The target is a DUF3006 domain-containing protein from Methanomicrobia, possibly just one domain of it: MKATLDRFEDGYAVLLIRDGETIEVDFPACLLPEGCEEGDILDITIKRDVESTEETRGQVSRLIEKLKKKGEERK

The starting design is a 93-residue minibinder: SAEDEEKERFIKNLMADAIELGTVDTLQAAFNFIDDTFKQNPTVAKALAVQFAQFEKVLNAKKGAKAATSGKDRRKNVLDTIKHVAKLKKLLQ

Computed backbone of the complex, before any changes:
């Protein structure tokens, strides 16, 4: 989808989304590609990654359980 | 000692893993484990004091972003999290 970089404000880029630019989105300026300026047109792609989401949730759960067990053994 | 050096490596790797996963629960669990370890091993605590202080800043900013009740507070905490993570990554090198 297309967005306009309307302005920079307080470390954020204010992005205007959709035809008519009726939706404002705050995006951290430091995460933009280098060289982005006010008035630029951005091409934004959002894709749901179910596989990575499930993998990450498993990694979080396993790490938390590992730390609980190690804490009990070392105390 | 070699045992102390192994603990330091484990804790540095734990901090790196926790900030990579990035959830408040992961950061809090890692923080609690490290804090308990430091109470039992002053040598390791002294060696990693700067890194752990920076790790706590990451945790606090992440909590602040989740708990924020205003857009300004949320925006600040998000930027602080980014800044603190970048600094911690340099300290862990």
């Amino acid at each position: 989808m297309k967005a306009t970089l309307d302005r920079f404000e307080d470390g954020y880029a204010v992005l205007l989304i959709r035809d008519g630019e009726t939706i404002e989105v705050d995006f951290p300026a430091c995460l933009l590609p280098e060289g982005c300026e006010e008035g630029d047109i951005l091409d934004i792609t959002i894709k749901r990654d179910v596989e990575s989401t499930e993998e990450t949730r498993g990694q979080v759960s396993r790490l938390i359980e590992k730390l609980k067990k190690k804490g009990e053994e070392r105390k | 000692s070699a045992e102390d050096e192994e603990k330091e490596r484990f804790i540095k790797n734990l901090m790196a893993d926790a900030i990579e996963l990035g959830t408040v629960d992961t950061l809090q669990a890692a923080f609690n484990f490290i804090d308990d370890t430091f109470k039992q091993n002053p040598t390791v605590a002294k060696a990693l004091a700067v890194q752990f202080a920076q790790f706590e800043k990451v945790l606090n900013a992440k909590k602040g972003a989740k708990a924020a009740t205003s857009g300004k507070d949320r925006r600040k905490n998000v930027l602080d999290t980014i800044k603190h993570v970048a600094k911690l990554k340099k300290l862990l090198q």

The site has two parts. A target helix presents nonpolar V60, L63, I64 and L67 alongside positively charged K66, K70 and R74. A second patch combines the target's acidic E9, D10, E24 and D26 with Y12, P28 and C30. Binder helices 1 and 2 lie against the target helix, and binder helix 4 covers the patch.

All structures and outcomes here are computed from models of the interface, not measured. Each step makes one or two substitutions in the template, the best design so far.

## Step 1: Positions 26 and 78

What happens when the binder takes T26I and V78I together?

Prediction: The pair gives a poorer predicted binder, and the starting design remains the template. Binder T26 on helix 2 only grazes target V60, L63 and I64, while binder V78 on helix 4 just reaches target Y12 and P28. The variant cannot be placed reliably on the target, so there are no new contacts to explain the result.

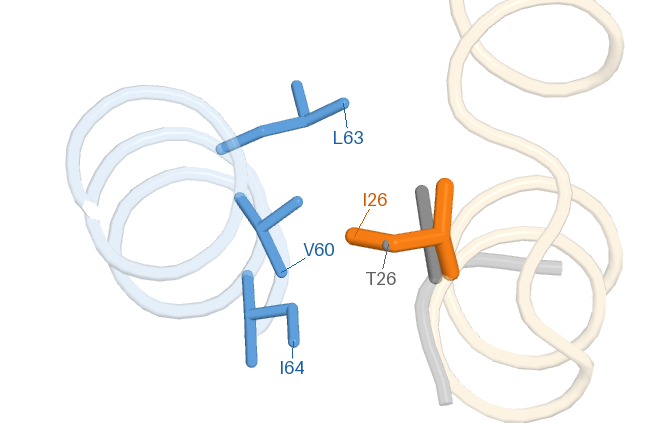
T26I near target V60, L63 and I64, with the old side chain gray, the new one orange and target residues blue. Here and below, any dashes link polar atoms that lie close in one sampled model; some don't hold up in repeat predictions, and the text doesn't count them.

## Step 2: Positions 7 and 71

How does the design fare with K7E and G71K?

Prediction: It is a better predicted binder and becomes the template. On helix 1, a lysine that brushed the like-charged target R74 gives way to a glutamate that forms a salt bridge with it. On helix 4, K71 pairs with target E24, where glycine had no lasting contact. Binder R75 also gains a bridge to target D10. Matching charges probably helps, though neither substitution can be credited alone.

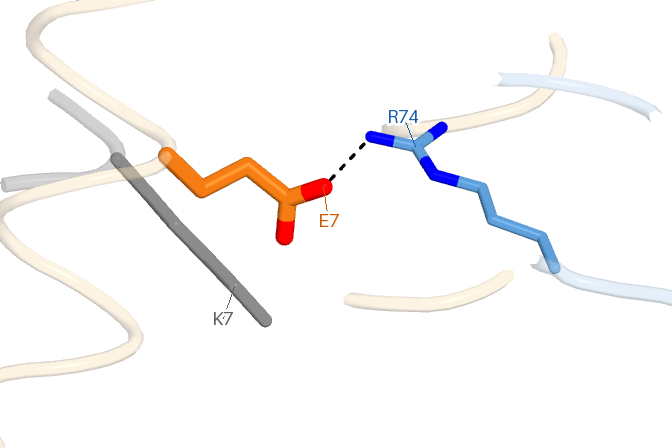
K7E beside target R74.

## Step 3: Position 33

What does the larger ring of F33W do?

Prediction: Predicted binding is about the same, so the template keeps F33. Both rings rest against target L67, K70 and R74. Tryptophan adds a hydrogen bond to the backbone of target L67, and the binder's own R74 gains a salt bridge with target D26, but these additions bring no clear benefit.

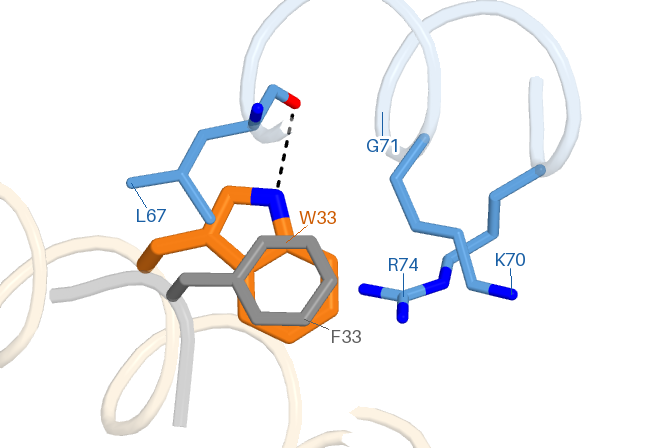
F33W among target L67, K70, G71 and R74.

## Step 4: Positions 33 and 82

What follows from two polar substitutions, F33D and I82T?

Prediction: The result is a poorer predicted binder, and neither is kept. Binder D33 still touches target L67 but lacks the ring's reach to K70 and R74. Binder T82 loses the packing that isoleucine had with target P28 and C30. Reduced nonpolar contact is a plausible cause, at either position or both.

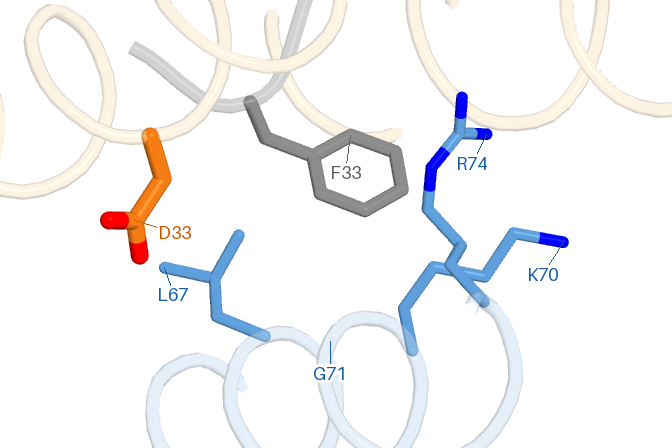
F33D with target L67, K70, G71 and R74.

## Step 5: Position 82

How does I82M compare with the template?

Prediction: The two are about level as predicted binders, and I82 stays. Methionine preserves the contacts with target P28 and C30 and extends to L31, while binder F10 loses touch with target L67. This spot seems to accept either sizeable nonpolar side chain.

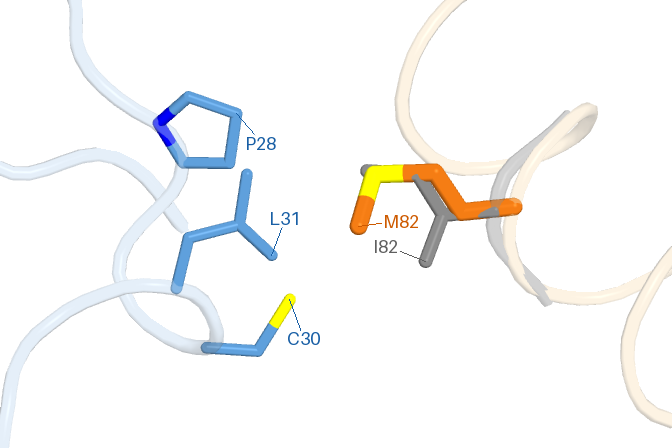
I82M next to target P28, C30 and L31.

## Step 6: Position 75

What does reversing a charge with R75D do?

Prediction: It makes a poorer predicted binder, so R75 is retained. The arginine forms salt bridges with target E9, D10 and D26, and meets target Y12 through packing and a backbone hydrogen bond. Aspartate keeps the Y12 contacts but forfeits the bridges and puts a negative charge near target D26. This acidic cluster appears to need a positive partner.

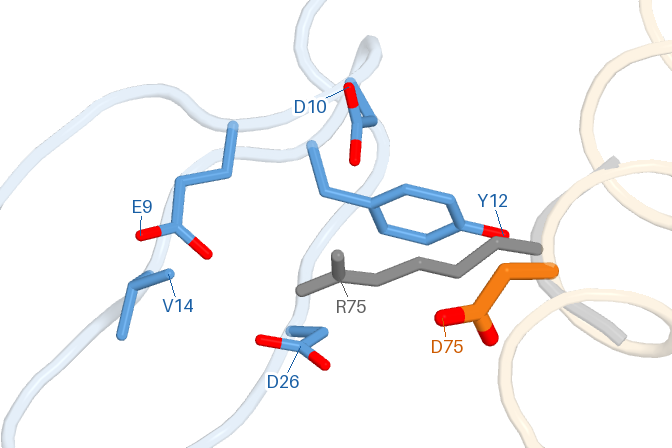
R75D amid target E9, D10, Y12, V14 and D26.

## Step 7: Positions 7 and 14

What is the effect of combining E7Q and L14Y?

Prediction: This variant is a far poorer predicted binder and is set aside. Binder Q7 still lies against target R74 but cannot form the salt bridge. Binder Y14 touches target L63 and L67, as leucine did, while binder F33 and T37 lose their packing with target R74. The missing charge, the bulkier side chain on a nonpolar surface, or both could be responsible.

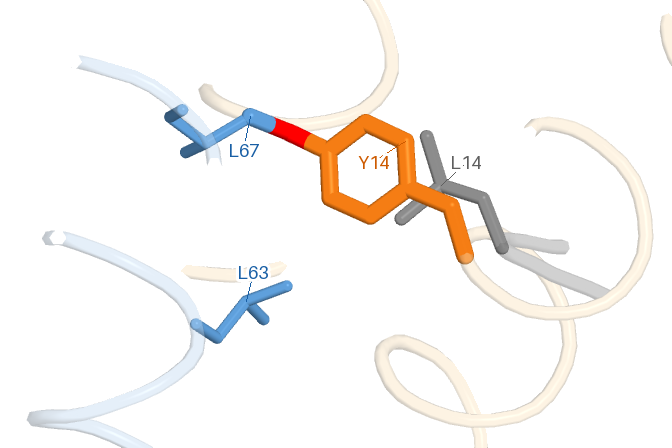
L14Y beside target L63 and L67.

## Step 8: Position 33

What happens when F33V replaces the ring with a small branched side chain?

Prediction: A better predicted binder results, and V33 joins the template. Phenylalanine lay against target L67, K70 and R74, whereas valine sits on I64 and L67, and the binder shifts its pose. Binder E6 gains a salt bridge with target K70, although binder L14 and L21 give up some earlier contacts. The smaller nonpolar group may let the helices settle together more favorably.

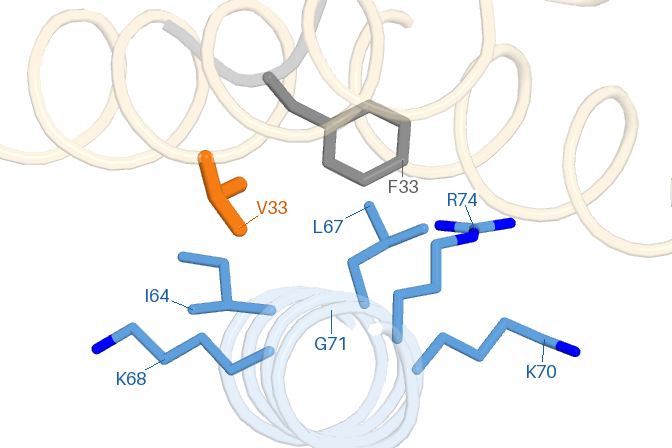
F33V with target I64, L67, K68, K70, G71 and R74.

## Step 9: Positions 14 and 78

How do L14V and V78L fare together?

Prediction: They yield a much poorer predicted binder, and both are dropped. In the shifted pose, binder L14 spans target V60, L63 and I64, but valine reaches only L63. Binder V78 rests on target Y12, which leucine merely skims. The bridge from binder E6 to target K70 also goes. Packing thins at both parts of the site, so the cost cannot be assigned to one.

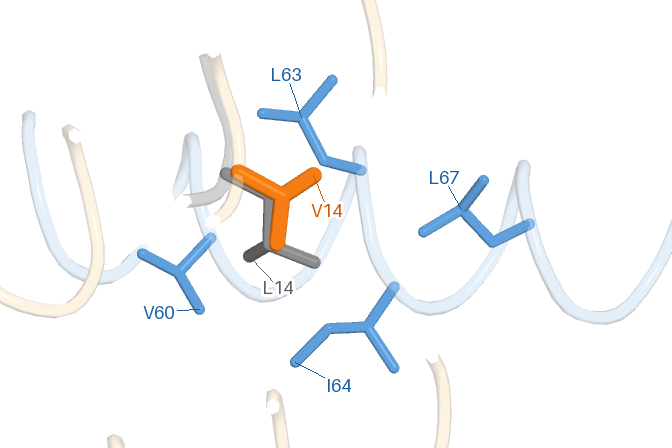
L14V facing target V60, L63, I64 and L67.

## Step 10: Positions 29 and 75

What comes of adding nonpolar surface with A29L and R75F?

Prediction: The design is a poorer predicted binder, and the template stands. Binder L29 makes fuller contact with target I64 than alanine did. Binder F75 lies against target G11, Y12, F27 and P28, but lacks arginine's salt bridges and its backbone hydrogen bond to Y12. The new packing probably fails to replace those polar contacts, though the two substitutions are not tested separately.

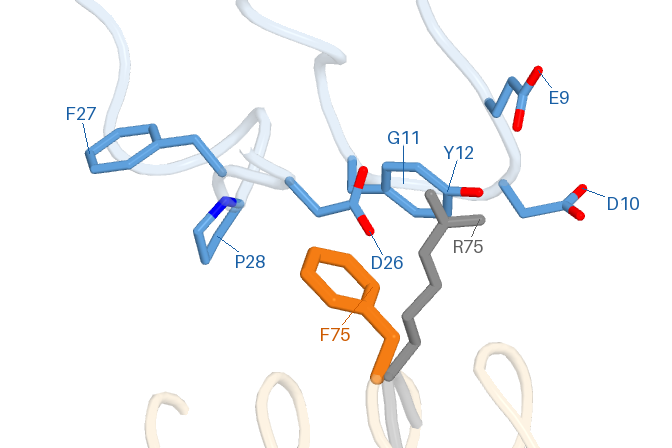
R75F among target E9, D10, G11, Y12, D26, F27 and P28.

## Step 11: Position 14

What does L14F do on its own?

Prediction: Phenylalanine makes a far poorer predicted binder, so L14 stays. The ring keeps leucine's contacts with target V60 and L63 but not I64, and binder E6, E7 and F10 all lose contact with target K70. Together with the tyrosine and valine variants, this suggests that leucine's shape matters here, beyond its being nonpolar.

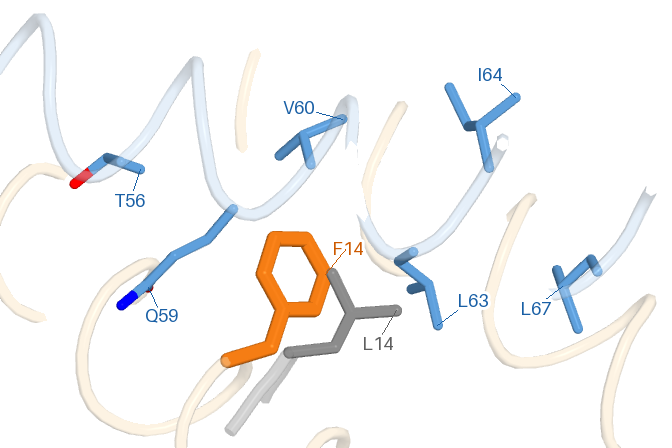
L14F with target T56, Q59, V60, L63, I64 and L67.

## Step 12: Position 40

How does the design respond to Q40L on helix 2?

Prediction: It becomes a much poorer predicted binder, and the substitution is discarded. Glutamine rests against target G71, while leucine instead makes a backbone hydrogen bond with target R74. Further away, binder L14 loses target V60 and I64, and binder E6 loses its bridge to target K70. A change at this edge may disturb how helix 1 sits.

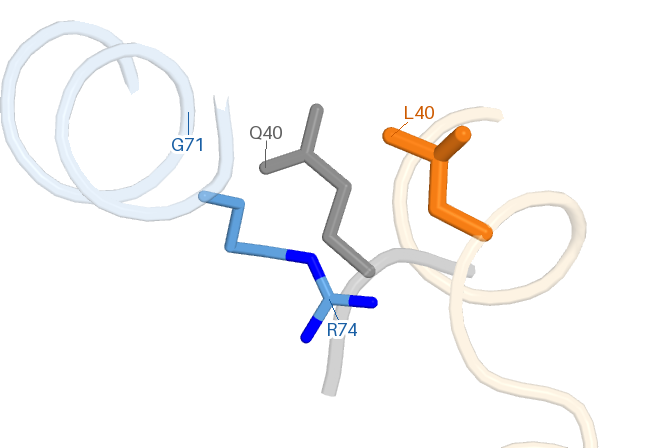
Q40L near target G71 and R74.

## Step 13: Position 5

What is the effect of the charge reversal E5R?

Prediction: The variant is neither a better nor a poorer predicted binder, and the template keeps E5. Neither glutamate nor arginine makes a persistent target contact from this helix 1 position, which probably explains why its charge matters so little.

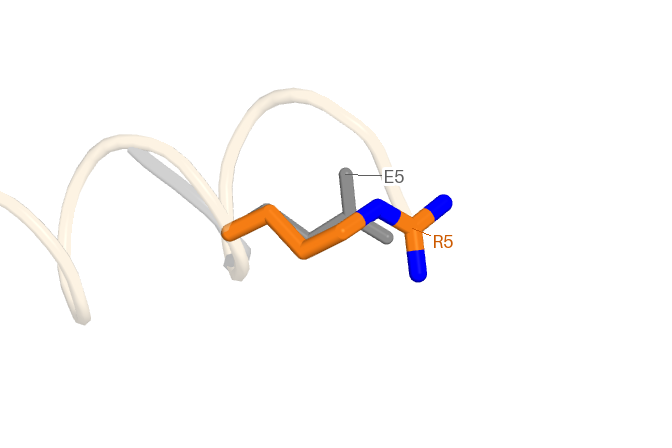
E5R, with no target residue close enough to be drawn.

## Step 14: Position 21

What happens with the aromatic substitution L21F?

Prediction: A far poorer predicted binder emerges, so L21 remains. Leucine lies against target T56 and R57, while phenylalanine touches Q59 instead. Binder L14 loses target V60, and the salt bridge to target K70 passes from binder E6 to E7. The ring seems to alter the fit along much of helix 1.

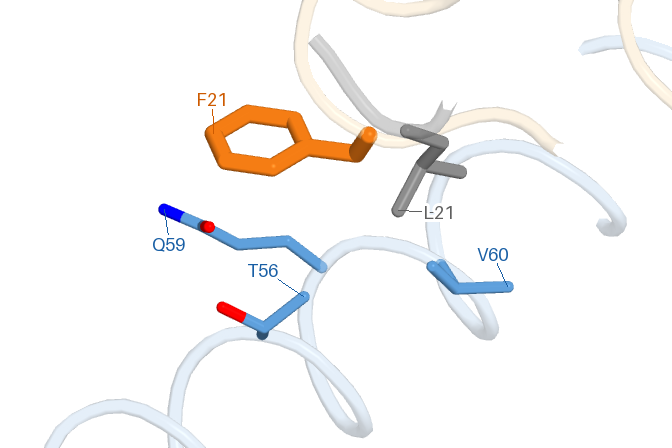
L21F near target T56, Q59 and V60, with the old binder laid onto the new pose.

## Step 15: Position 10

What does exchanging a ring for an acid, F10D, do?

Prediction: This gives a better predicted binder, which becomes the template. Binder F10 touched target L63, K66, L67 and K70. Aspartate keeps L63 and K66 and forms a salt bridge with the latter, while binder E6 switches its bridge from target K70 to K66. Pairing acids with this lysine appears to outweigh the lost packing.

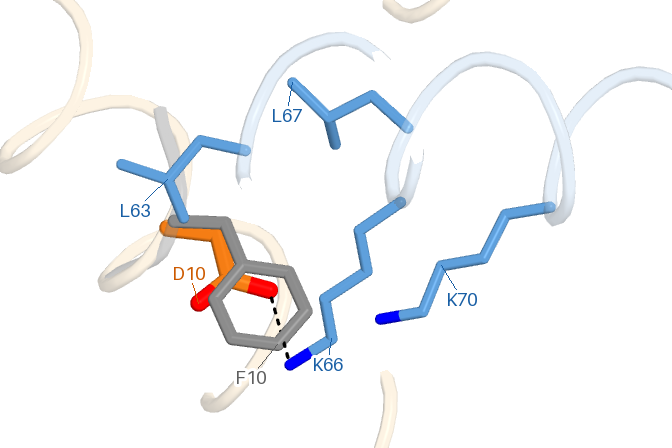
Binder F10D beside target L63, K66, L67 and K70.

## Step 16: Positions 6 and 21

How does the pair E6W and L21Y compare?

Prediction: It is a poorer predicted binder than the template and is not carried forward. Binder W6 gives up the salt bridge to target K66 and finds no stable partner. Binder Y21 touches only target T56, where leucine also reached R57 and V60. Either loss could matter, and the second agrees with the result for phenylalanine at this position.

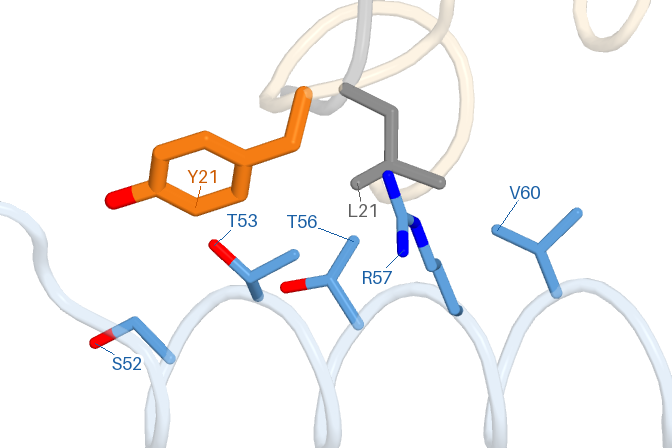
L21Y with target S52, T53, T56, R57 and V60.

## Step 17: Position 40

What about a shorter polar side chain, Q40T?

Prediction: Predicted binding is essentially unchanged, and Q40 stays. Glutamine now touches target G71 and R74, and threonine keeps only R74. Binder N41 gains contact with that arginine, and binder E6 gains a bridge to target K70. Set beside Q40L, this suggests that a polar side chain suits the position, even a short one.

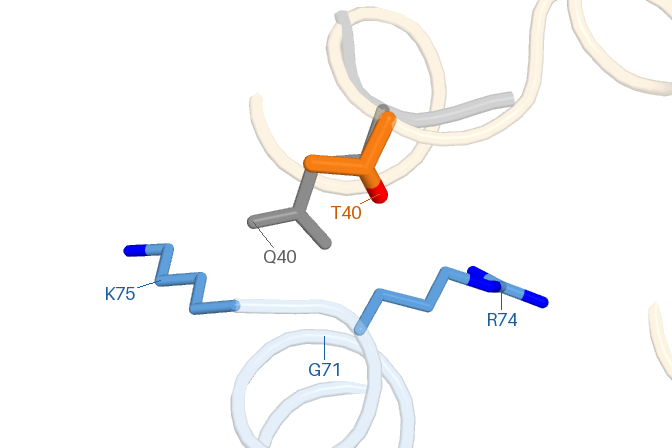
Q40T next to target G71, R74 and K75.

## Step 18: Position 75

What follows from R75V?

Prediction: Valine leaves a poorer predicted binder, so the template keeps arginine. Packing with target Y12 survives, but the backbone hydrogen bond and the salt bridges to target E9, D10 and D26 are gone. Binder K71 pairs with target D26, as in the other R75 variants, apparently without making up the loss.

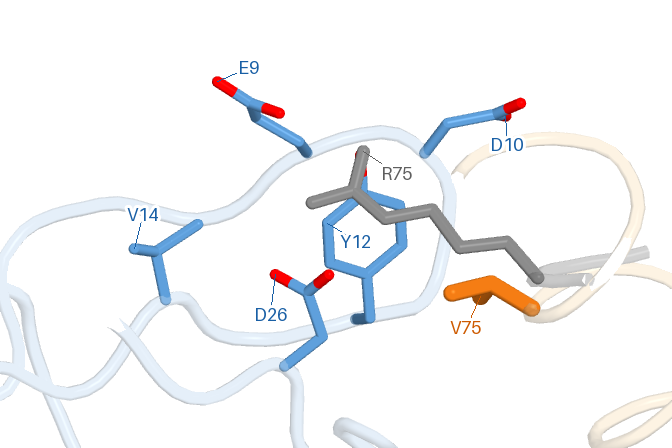
R75V amid target E9, D10, Y12, V14 and D26.

## Step 19: Positions 11 and 29

What do I11W and A29G do together?

Prediction: The combination is a far poorer predicted binder, and neither is kept. Binder W11 retains isoleucine's contact with target L67 and adds K70, while binder G29 loses alanine's faint touch on target I64. Binder E7, V33 and Q40 lose packing with target L67, I64 and G71, respectively. Tryptophan may crowd the interface, or glycine may loosen helix 2, but this step cannot distinguish the two.

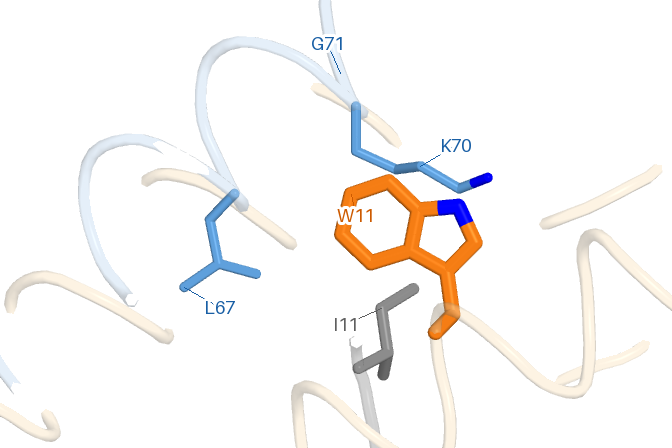
I11W near target L67, K70 and G71.

## The final design

The best design of the series carries K7E, F10D, F33V and G71K, and is a far better predicted binder than the start, with a confidently modelled interface: SAEDEEEERDIKNLMADAIELGTVDTLQAAFNVIDDTFKQNPTVAKALAVQFAQFEKVLNAKKGAKAATSKKDRRKNVLDTIKHVAKLKKLLQ

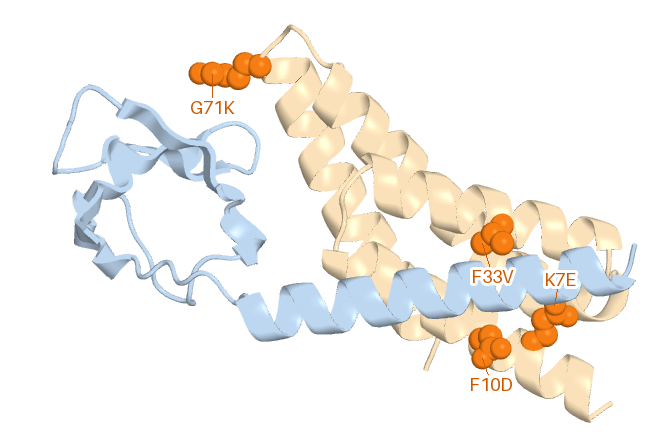
The whole final complex, with the target pale blue, the binder pale orange and the side chains that differ from the start as orange spheres.

## What does this target want from a binder?

Along the target helix, the predictions favor aliphatic side chains of moderate size. Binder L14 covers target V60, L63 and I64, binder L21 meets T56, R57 and V60, and binder I11 and V33 share L67. Valine is preferred to an aromatic ring at position 33. Beside this core they favor acids, with binder E6 and D10 facing target K66 and binder E7 facing target R74, plus a polar residue at position 40.

On the other patch, the predictions favor arginine at binder position 75 to engage target E9, D10 and D26. Binder V78 and L79 rest on target Y12, and isoleucine or methionine at 82 covers target P28 and C30. The value of binder K71 is less certain: it arrives together with E7 and ends up near the like-charged target R7, without its bridge to E24.

The predictions argue against aromatic rings at binder positions 14 and 21, leucine at 40, and removing the positive charge at 75. Valine at 14, tryptophan at 6 or 11, and small polar residues at 33 and 82 also look unfavorable, though each is seen only alongside another substitution. Overall, matched charges and a close fit do more for predicted binding than added bulk.